The target was sulfiredoxin from Naegleria.

Target sequence: MSSQQKYHIQVPENYVKPPTNPQPNDRLEIAYNNIQLVDINEIKKPIVPELDYCKVESLMNTIEEDYDKVPPIEALRSPSGCLYVFGGCHRFEAHKQLGKQLVKVNVRNATPLQLQMYLGSSYFTLEAEYMKEKQAREQQQ

Starting binder sequence: MKKVSQFEILLAFFDAIEDVEGILKNPKAIALLRRLLFEFLKAARKNGGVDEELVREIVEKRASKVKDPKLKELVREVGEKVLEKIQ

Predicted complex (target, then binder):
């Protein structure tokens, strides 16, 4: 039985399918006490893994058919308001491919120290980029 | 023996480093603790989470490679604080 492919998936020109790695089936539950629908423009993916675009396509179908089954993306919020994706890179890419404006995110606020620890020196560059993008969006509204 | 996820170990580590005075003033301490963090994250990804025993193993392995006594103690102190937060 072939997959239910409803959308033309946009694959980067130099895409090479990554090796399939086992995903943990026993992921421990996190208390989901700050789940929000957020503007996709507030979200950055600072660490870009190799993506399995077959998995992305499957998630696109699930997003359209039954969004309640899609777990929230895990993200860290900086003091500026920028959201940095930690978990859910395939889900995030699926939202982008579908052109979704709003994304379901489990948000945890993080301090500048914590973000520097996770992102290294890239934190400062990404924050500057976010602030430029935010100002540009606000001037166009 | 409770296993915590990759995200849970990140958050436990975040809380642990806020409790440790002076980290921001020492670039060597920051680099060392970033290495420790990513060792936790890698282990959690590989094993579907980490438990107390694996956390202790990672901390001691990292600490054994550190020659500066103050930095060695820092790794162990952060490790103990992480363990307190995942229990």
């Amino acid at each position: 039985m072939s997959s239910q492919q409803k959308y033309h998936i946009q694959v980067p020109e130099n895409y090479v399918k990554p090796p399939t790695n086992p995903q943990p089936n026993d992921r421990l539950e996190i208390a989901y006490n700050n789940i929000q629908l957020v503007d996709i423009n507030e979200i950055k993916k600072p660490i870009v893994p190799e993506l399995d675009y077959c998995k992305v396509e499957s998630l696109m179908n699930t997003i359209e058919e039954d969004y309640d089954k899609v777990p929230p993306i895990e993200a860290l919020r900086s003091p500026s308001g920028c959201l940095y994706v930690f978990g859910g890179c395939h889900r995030f890419e699926a939202h982008k491919q579908l052109g979704k404006q709003l994304v379901k995110v489990n948000v945890r606020n993080a301090t500048p120290l914590q973000l520097q620890m996770y992102l290294g020196s890239s934190y400062f560059t990404l924050e500057a980029e976010y602030m430029k993008e935010k100002q540009a969006r606000e001037q166009q509204q | 023996m409770k296993k915590v996820s990759q995200f849970e170990i990140l958050l436990a580590f975040f809380d642990a480093i806020e409790d440790v005075e002076g980290i921001l003033k020492n670039p060597k301490a920051i680099a060392l603790l970033r290495r420790l963090l990513f060792e936790f994250l890698k282990a959690a990804r590989k094993n579907g989470g980490v438990d107390e025993e694996l956390v202790r193993e990672i901390v001691e392995k990292r600490a054994s490679k550190v020659k500066d006594p103050k930095l060695k103690e820092l790794v162990r102190e952060v490790g103990e604080k992480v363990l307190e937060k995942i229990q």

All structures and binding effects described here were predicted by computation, and none was measured in the laboratory.

The first candidate carried F7W, in helix 1 of the binder, where Phe7 had rested against the target's Ile30, Glu74, Leu76, Phe86 and Arg108. The change appeared to improve predicted binding, and this candidate became the parent, the design on which further changes were made. Trp7 kept these partners except Ile30, which the binder's Glu8 also released. The larger indole ring probably covered this partly hydrophobic patch more fully.

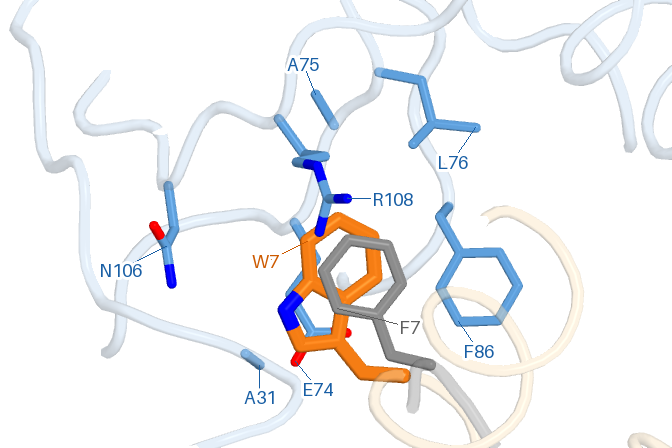
F7W beside the target's Glu74, Leu76, Phe86 and Arg108, with the old side chain in gray, the new one in orange and target residues in blue. In every panel, a dashed line is a polar contact in that particular model; the discussion ignores those that don't recur across predictions.

L10F replaced a helix 1 leucine that lay against the target's Leu76 and Phe86. Predicted affinity worsened, and the parent was retained. Phe10 reached Phe86, Gln114 and Tyr118 but not Leu76, and the binder shifted, separating its Leu11 from the target's Arg108 and its Phe14 from Leu76. The rigid ring may have been too bulky to fit without displacing its neighbours.

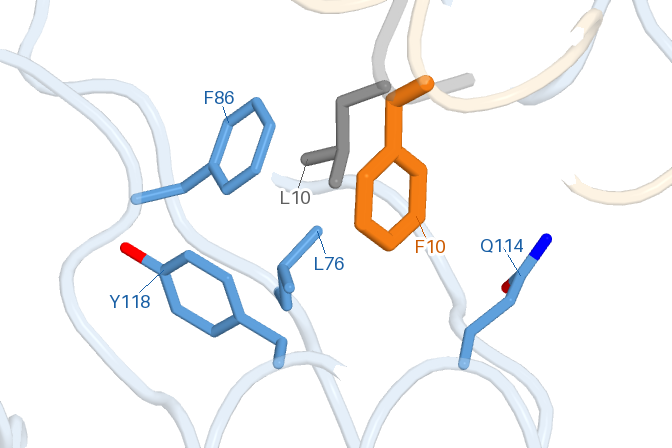
L10F with the target's Leu76, Phe86, Gln114 and Tyr118.

L11N/F14L altered successive turns of helix 1. Leu11 had touched the target's Arg108, while Phe14 had met Leu76 and Gln114, forming a backbone hydrogen bond with the latter. Our model estimated that the pair boosted binding, and both changes entered the parent. Leu14 preserved the contacts of the phenylalanine, whereas Asn11 reached Tyr32 and hydrogen-bonded to Arg108 through both side chain and backbone. The binder's Trp7 also gained a hydrogen bond to the backbone of the target's Tyr32. An amide plausibly suited these polar surroundings, although this candidate alone could not separate the two changes.

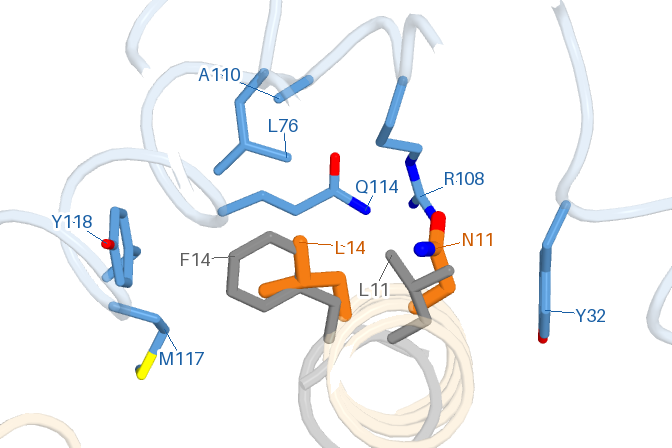
L11N/F14L among the target's Tyr32, Leu76, Arg108 and Gln114.

W7F restored the original residue at position 7, where the tryptophan now bonded to the target's Tyr32 backbone and touched Glu74, Ala75, Leu76, Phe86, Asn106 and Arg108. The reversal appeared to impair binding in the model, so Trp7 stayed. Phe7 held only Glu74 and Phe86. Its smaller ring lacks the indole NH donor, which suggested that both size and hydrogen bonding favored tryptophan.

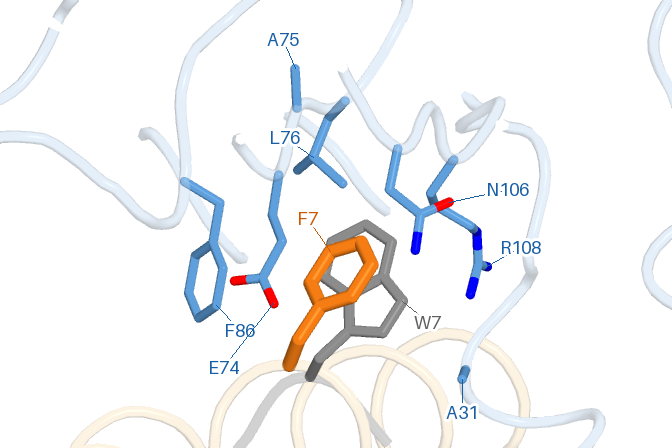
W7F with the target's Glu74, Ala75, Leu76, Phe86, Asn106 and Arg108.

L14F likewise reverted a binder residue, the leucine lying against the target's Leu76 and Gln114. Predicted affinity was maintained, and the parent kept Leu14. Phe14 added contact with Arg108, while the binder's Glu18 exchanged its hydrogen bond to Thr111 for a salt bridge with Arg108. Since either residue served at position 14, the earlier gain from L11N/F14L most likely came from Asn11.

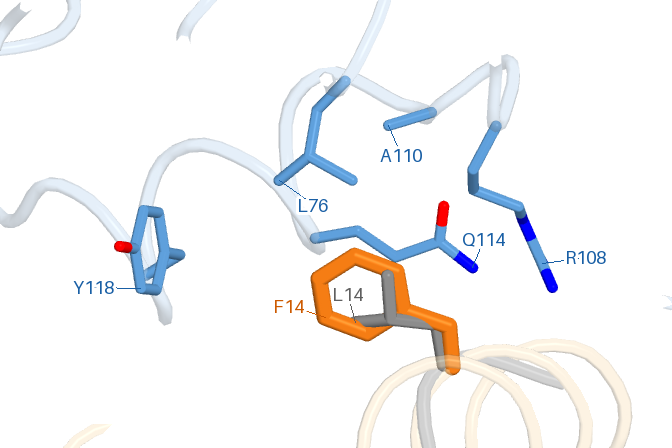
L14F near the target's Leu76, Arg108 and Gln114, with the old binder superimposed on the new pose.

D15E lengthened a helix 1 side chain that formed a hydrogen bond with the target's Tyr32 and a salt bridge with Arg108. Our model estimated that binding was essentially unchanged, and the parent stood. Glu15 kept both interactions and leaned against Tyr32, although the binder's Asn11 lost its backbone bond to Arg108. The carboxylate evidently could reach its partners from either length of side chain.

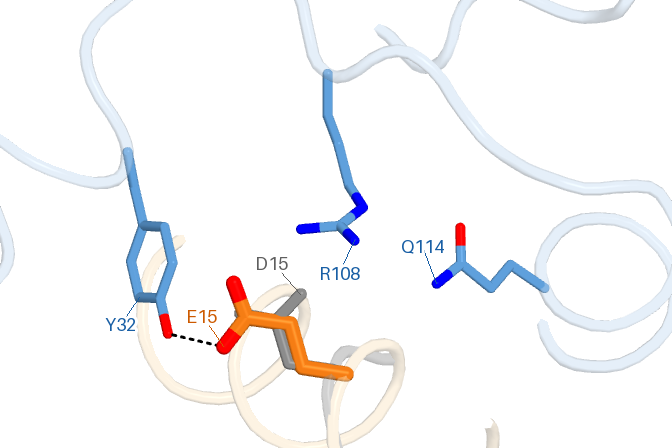
D15E with the target's Tyr32, Arg108 and Gln114.

V4P lay in the loop before helix 1, where the valine only grazed the target's Leu28. It appeared to have no effect on predicted binding and was not adopted. Pro4 settled against Leu28, but this small peripheral contact presumably added too little to matter.

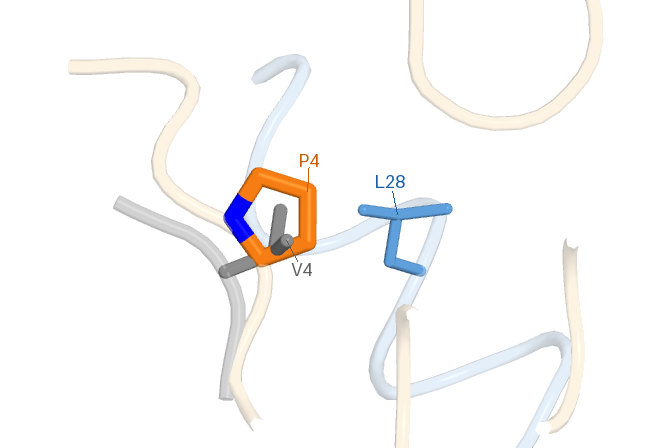
V4P beside the target's Leu28.

R34V fell in helix 2 of the binder. Arg34 had hydrogen-bonded to the backbone of the target's Gln116, Met117 and Tyr118 and lain against Met117 and Gly120. Predicted affinity worsened sharply, and the change was discarded. No reliable placement of the binder emerged, so new contacts could not be assigned. Arginine can donate hydrogen bonds to the exposed carbonyls at the end of a target helix, and a short, nonpolar valine probably left that anchorage unfilled.

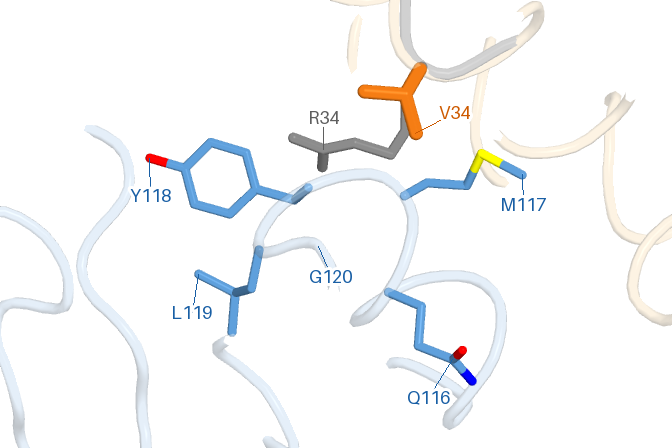
R34V near the target's Gln116, Met117, Tyr118 and Gly120, with the variant superimposed on the earlier design's pose.

L10Y/K85M combined a change at Leu10, which touched the target's Phe86, with one in helix 4, where Lys85 made a backbone hydrogen bond with the target's Arg27. Our model estimated that the pair greatly diminished binding, and neither change was kept. The complex could not be modelled with confidence. Crowding by Tyr10 would agree with the result for Phe10, but a contribution from Met85 could not be excluded.

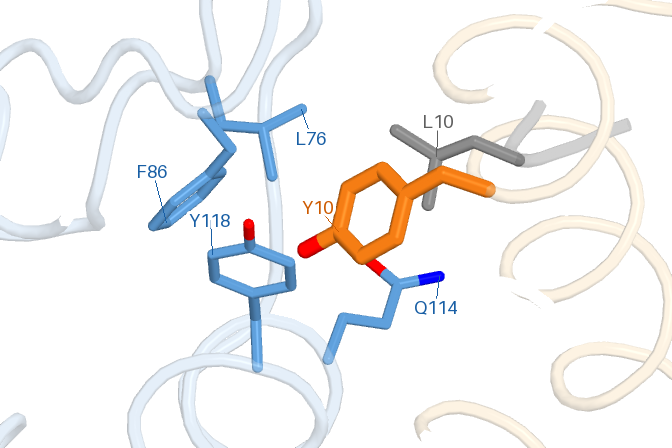
L10Y with the target's Leu76, Phe86, Gln114 and Tyr118.

D15A/R34K changed the binder's aspartate that engaged the target's Tyr32 and Arg108, together with the arginine bonded to the backbone from Gln116 to Tyr118. The combination appeared to impair predicted binding severely and was set aside. Ala15 merely brushed Gln114, and Lys34 touched Met117 without forming the backbone bonds. A positive charge alone thus did not reproduce the bonding of the guanidinium group, though the penalty could have arisen at either site or both.

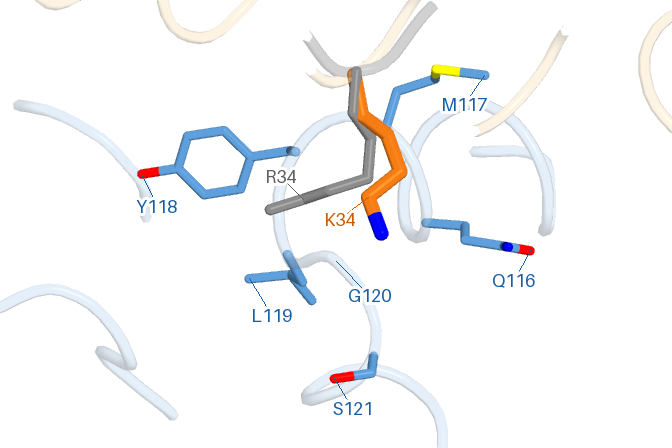
R34K alongside the target's Gln116, Met117, Tyr118 and Gly120.

L10D/L14T replaced two helix 1 leucines, the first in contact with the target's Phe86 and the second with Leu76 and Gln114. Predicted affinity fell steeply, leaving the parent in place. The model found no dependable binding arrangement. Placing a charge and a small polar group against largely hydrophobic surface was probably costly, and both residues also favor helices less than leucine does. Their separate effects remained unknown.

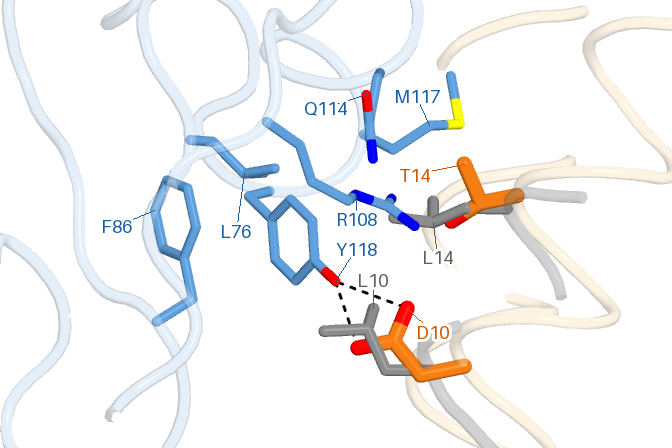
L10D/L14T among the target's Leu76, Phe86, Gln114 and Tyr118.

Q6D/E60R involved Gln6 of helix 1, which touched the target's Phe86, and Glu60 of helix 3, which had no consistent partner on the target. Our model estimated that the pair made little difference to binding, and it was not carried forward. Asp6 still met Phe86 but approached the like-charged Glu74, while Arg60 remained uninvolved. Solvent at the edge of the interface may have softened the repulsion.

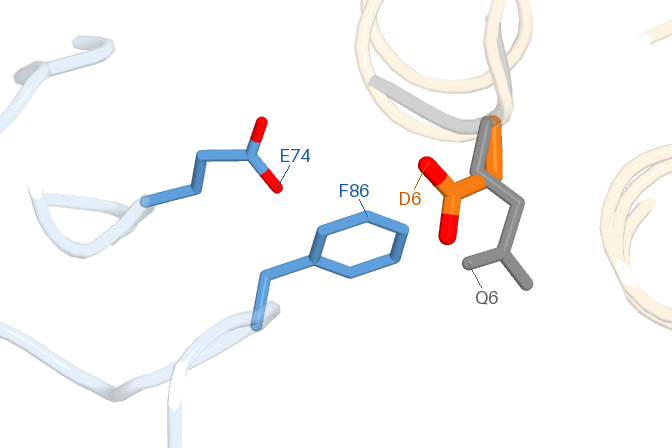
Q6D beside the target's Glu74 and Phe86.

N11W replaced the binder's asparagine that touched the target's Tyr32 and hydrogen-bonded to Arg108. It appeared to weaken predicted binding greatly, and Asn11 was retained. Trp11 lay against Leu76 and Arg108 without the hydrogen bonds. The binder also moved, and its Trp7 lost Ala75, Leu76 and the bond to the Tyr32 backbone. A second indole seemed to compete for the space used by the first. Of leucine, asparagine and tryptophan, the compact polar residue apparently fitted best.

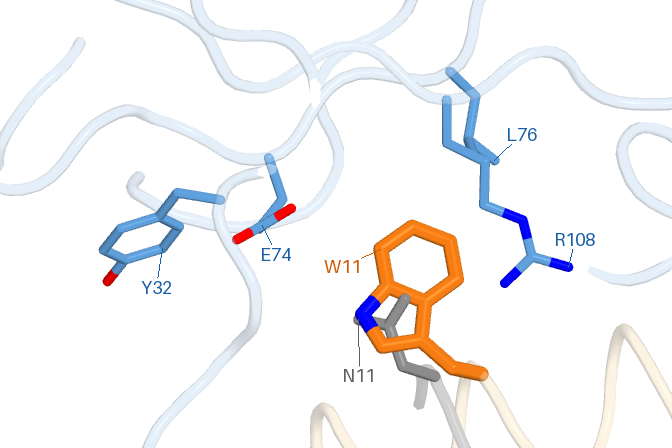
N11W with the target's Tyr32, Glu74, Leu76 and Arg108.

K2P/K85R changed both ends of the binder, where Lys2 had only skimmed the target's Asn25 and Lys85 had its backbone bond with Arg27. Predicted affinity held level, and the parent was unchanged. Pro2 made no lasting contact, and Arg85 passed lightly over Pro24, Leu28 and Tyr32. Both Arg85 and the binder's Gln87 lacked the parent's bonds to Arg27, suggesting that these terminal interactions contributed little.

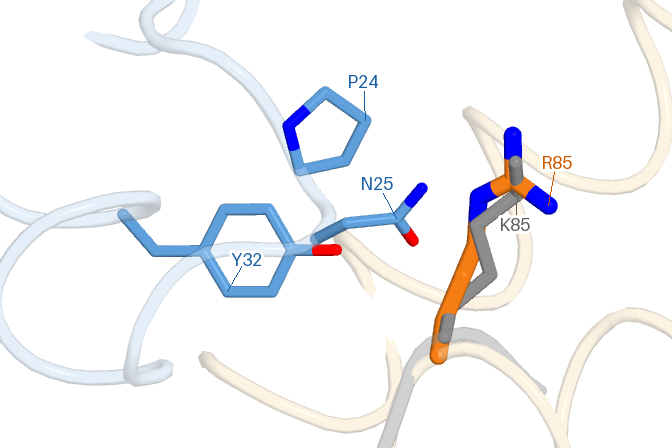
K85R near the target's Pro24, Asn25 and Tyr32, with the old binder superimposed on the new pose.

L14Y placed a phenolic ring where the binder's leucine met the target's Leu76 and Gln114. Our model estimated that it did not appreciably change binding, so Leu14 remained. Tyr14 kept those contacts, reached Arg108 and added a hydrogen bond to the Gln114 backbone. However, the binder's Ile17 lost Leu113 and Gln114, and Glu18 again traded Thr111 for Arg108. As with phenylalanine, the gains and losses may have cancelled.

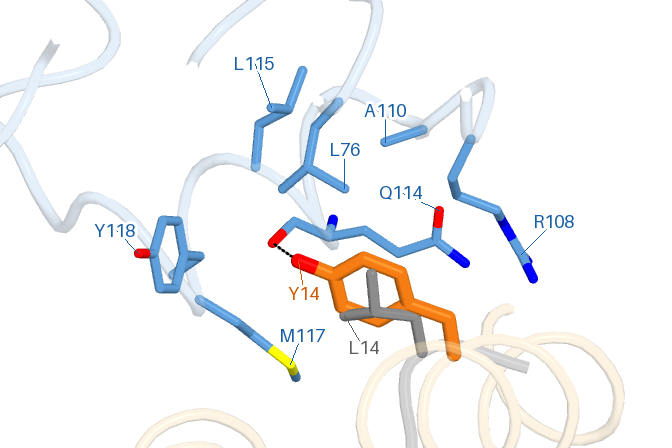
L14Y among the target's Leu76, Arg108, Gln114 and Tyr118.

E18R/I86M reversed the charge of Glu18 in helix 1, which hydrogen-bonded to the target's Thr111 and touched Gln114, and replaced Ile86 in helix 4, which was only loosely associated with Arg27 and Leu28. The pair appeared to leave predicted binding as it was and was not adopted. Arg18 gave up the glutamate's contacts and came near the like-charged Arg108, while Met86 remained marginal. The contacts did not explain why this was tolerated.

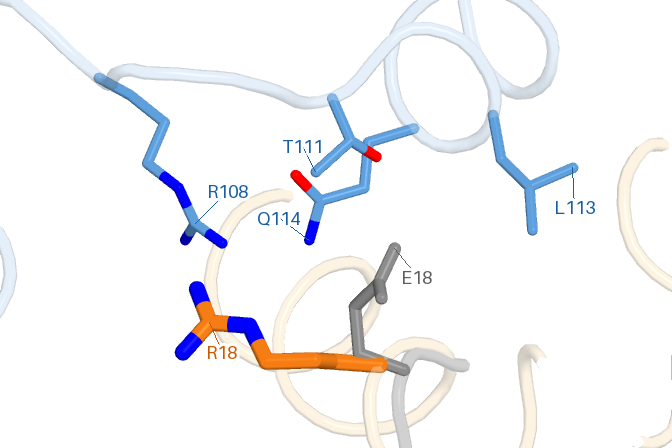
E18R with the target's Arg108, Thr111, Leu113 and Gln114.

L14I/L37G altered Leu14, adjoining the target's Leu76 and Gln114, and Leu37 of helix 2, which rested on the target's Met117. Predicted affinity worsened markedly, and neither change was retained. Ile14 kept the leucine's contacts and added Arg108 and Tyr118, but Gly37 lost Met117 and scarcely reached Tyr118. The binder shifted, drawing its Gln6 and Trp7 away from the target's Phe86. Glycine probably left a cavity and loosened helix 2, although the branched isoleucine may also have contributed.

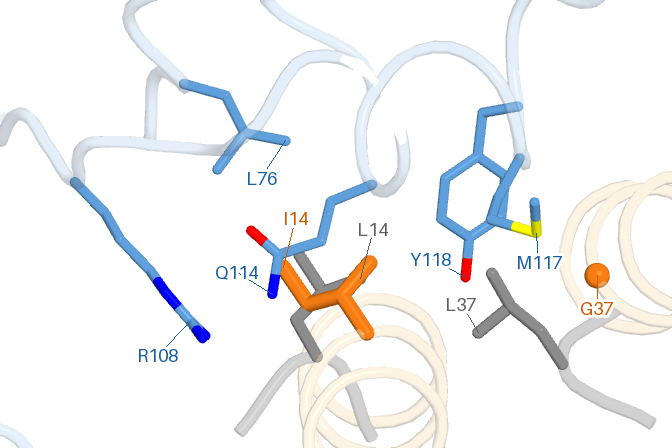
L14I/L37G with the target's Leu76, Arg108, Gln114, Met117 and Tyr118.

The best design overall was therefore F7W/L11N/F14L. It was predicted to bind far better than the starting design, and its interface was modelled with confidence.

Final binder sequence: MKKVSQWEILNAFLDAIEDVEGILKNPKAIALLRRLLFEFLKAARKNGGVDEELVREIVEKRASKVKDPKLKELVREVGEKVLEKIQ

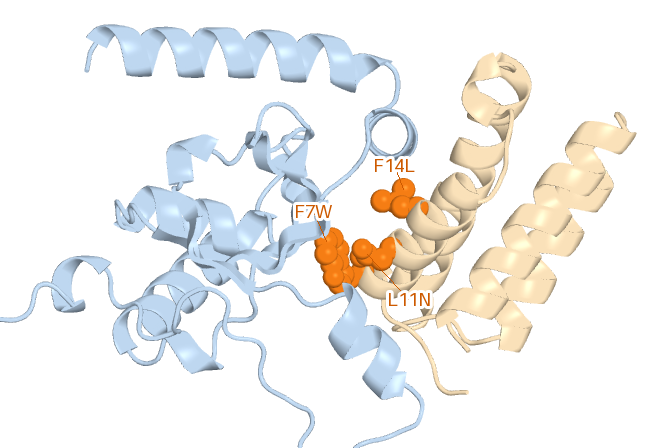
The final complex, with the target in pale blue, the binder in pale orange and the side chains that differ from the start as orange spheres.

Taken together, the predictions favored a binder anchored through helices 1 and 2. In helix 1, they favored tryptophan at position 7, spanning the target's Leu76, Phe86 and Arg108 and bonding to the Tyr32 backbone, with leucine at 10 against Phe86. Arg108 and Tyr32 were well served by a compact amide at 11 and an acidic residue of either length at 15, while position 14 accepted leucine, phenylalanine or tyrosine. In helix 2, the predictions favored arginine at 34 to engage the target's backbone from Gln116 to Tyr118. The target's Met117 was covered by the binder's hydrophobic Phe13, Ile17, Ile30, Leu33 and Leu37, although none of these was tested alone.

The changes tried at binder positions 2, 4, 6, 18, 60 and 86 made little predicted difference. The model disfavored aromatic bulk at 10 and 11, a smaller ring at 7 and the loss of arginine at 34. On the less direct evidence of paired changes, it also argued against small polar residues at 10 and 14 and glycine at 37.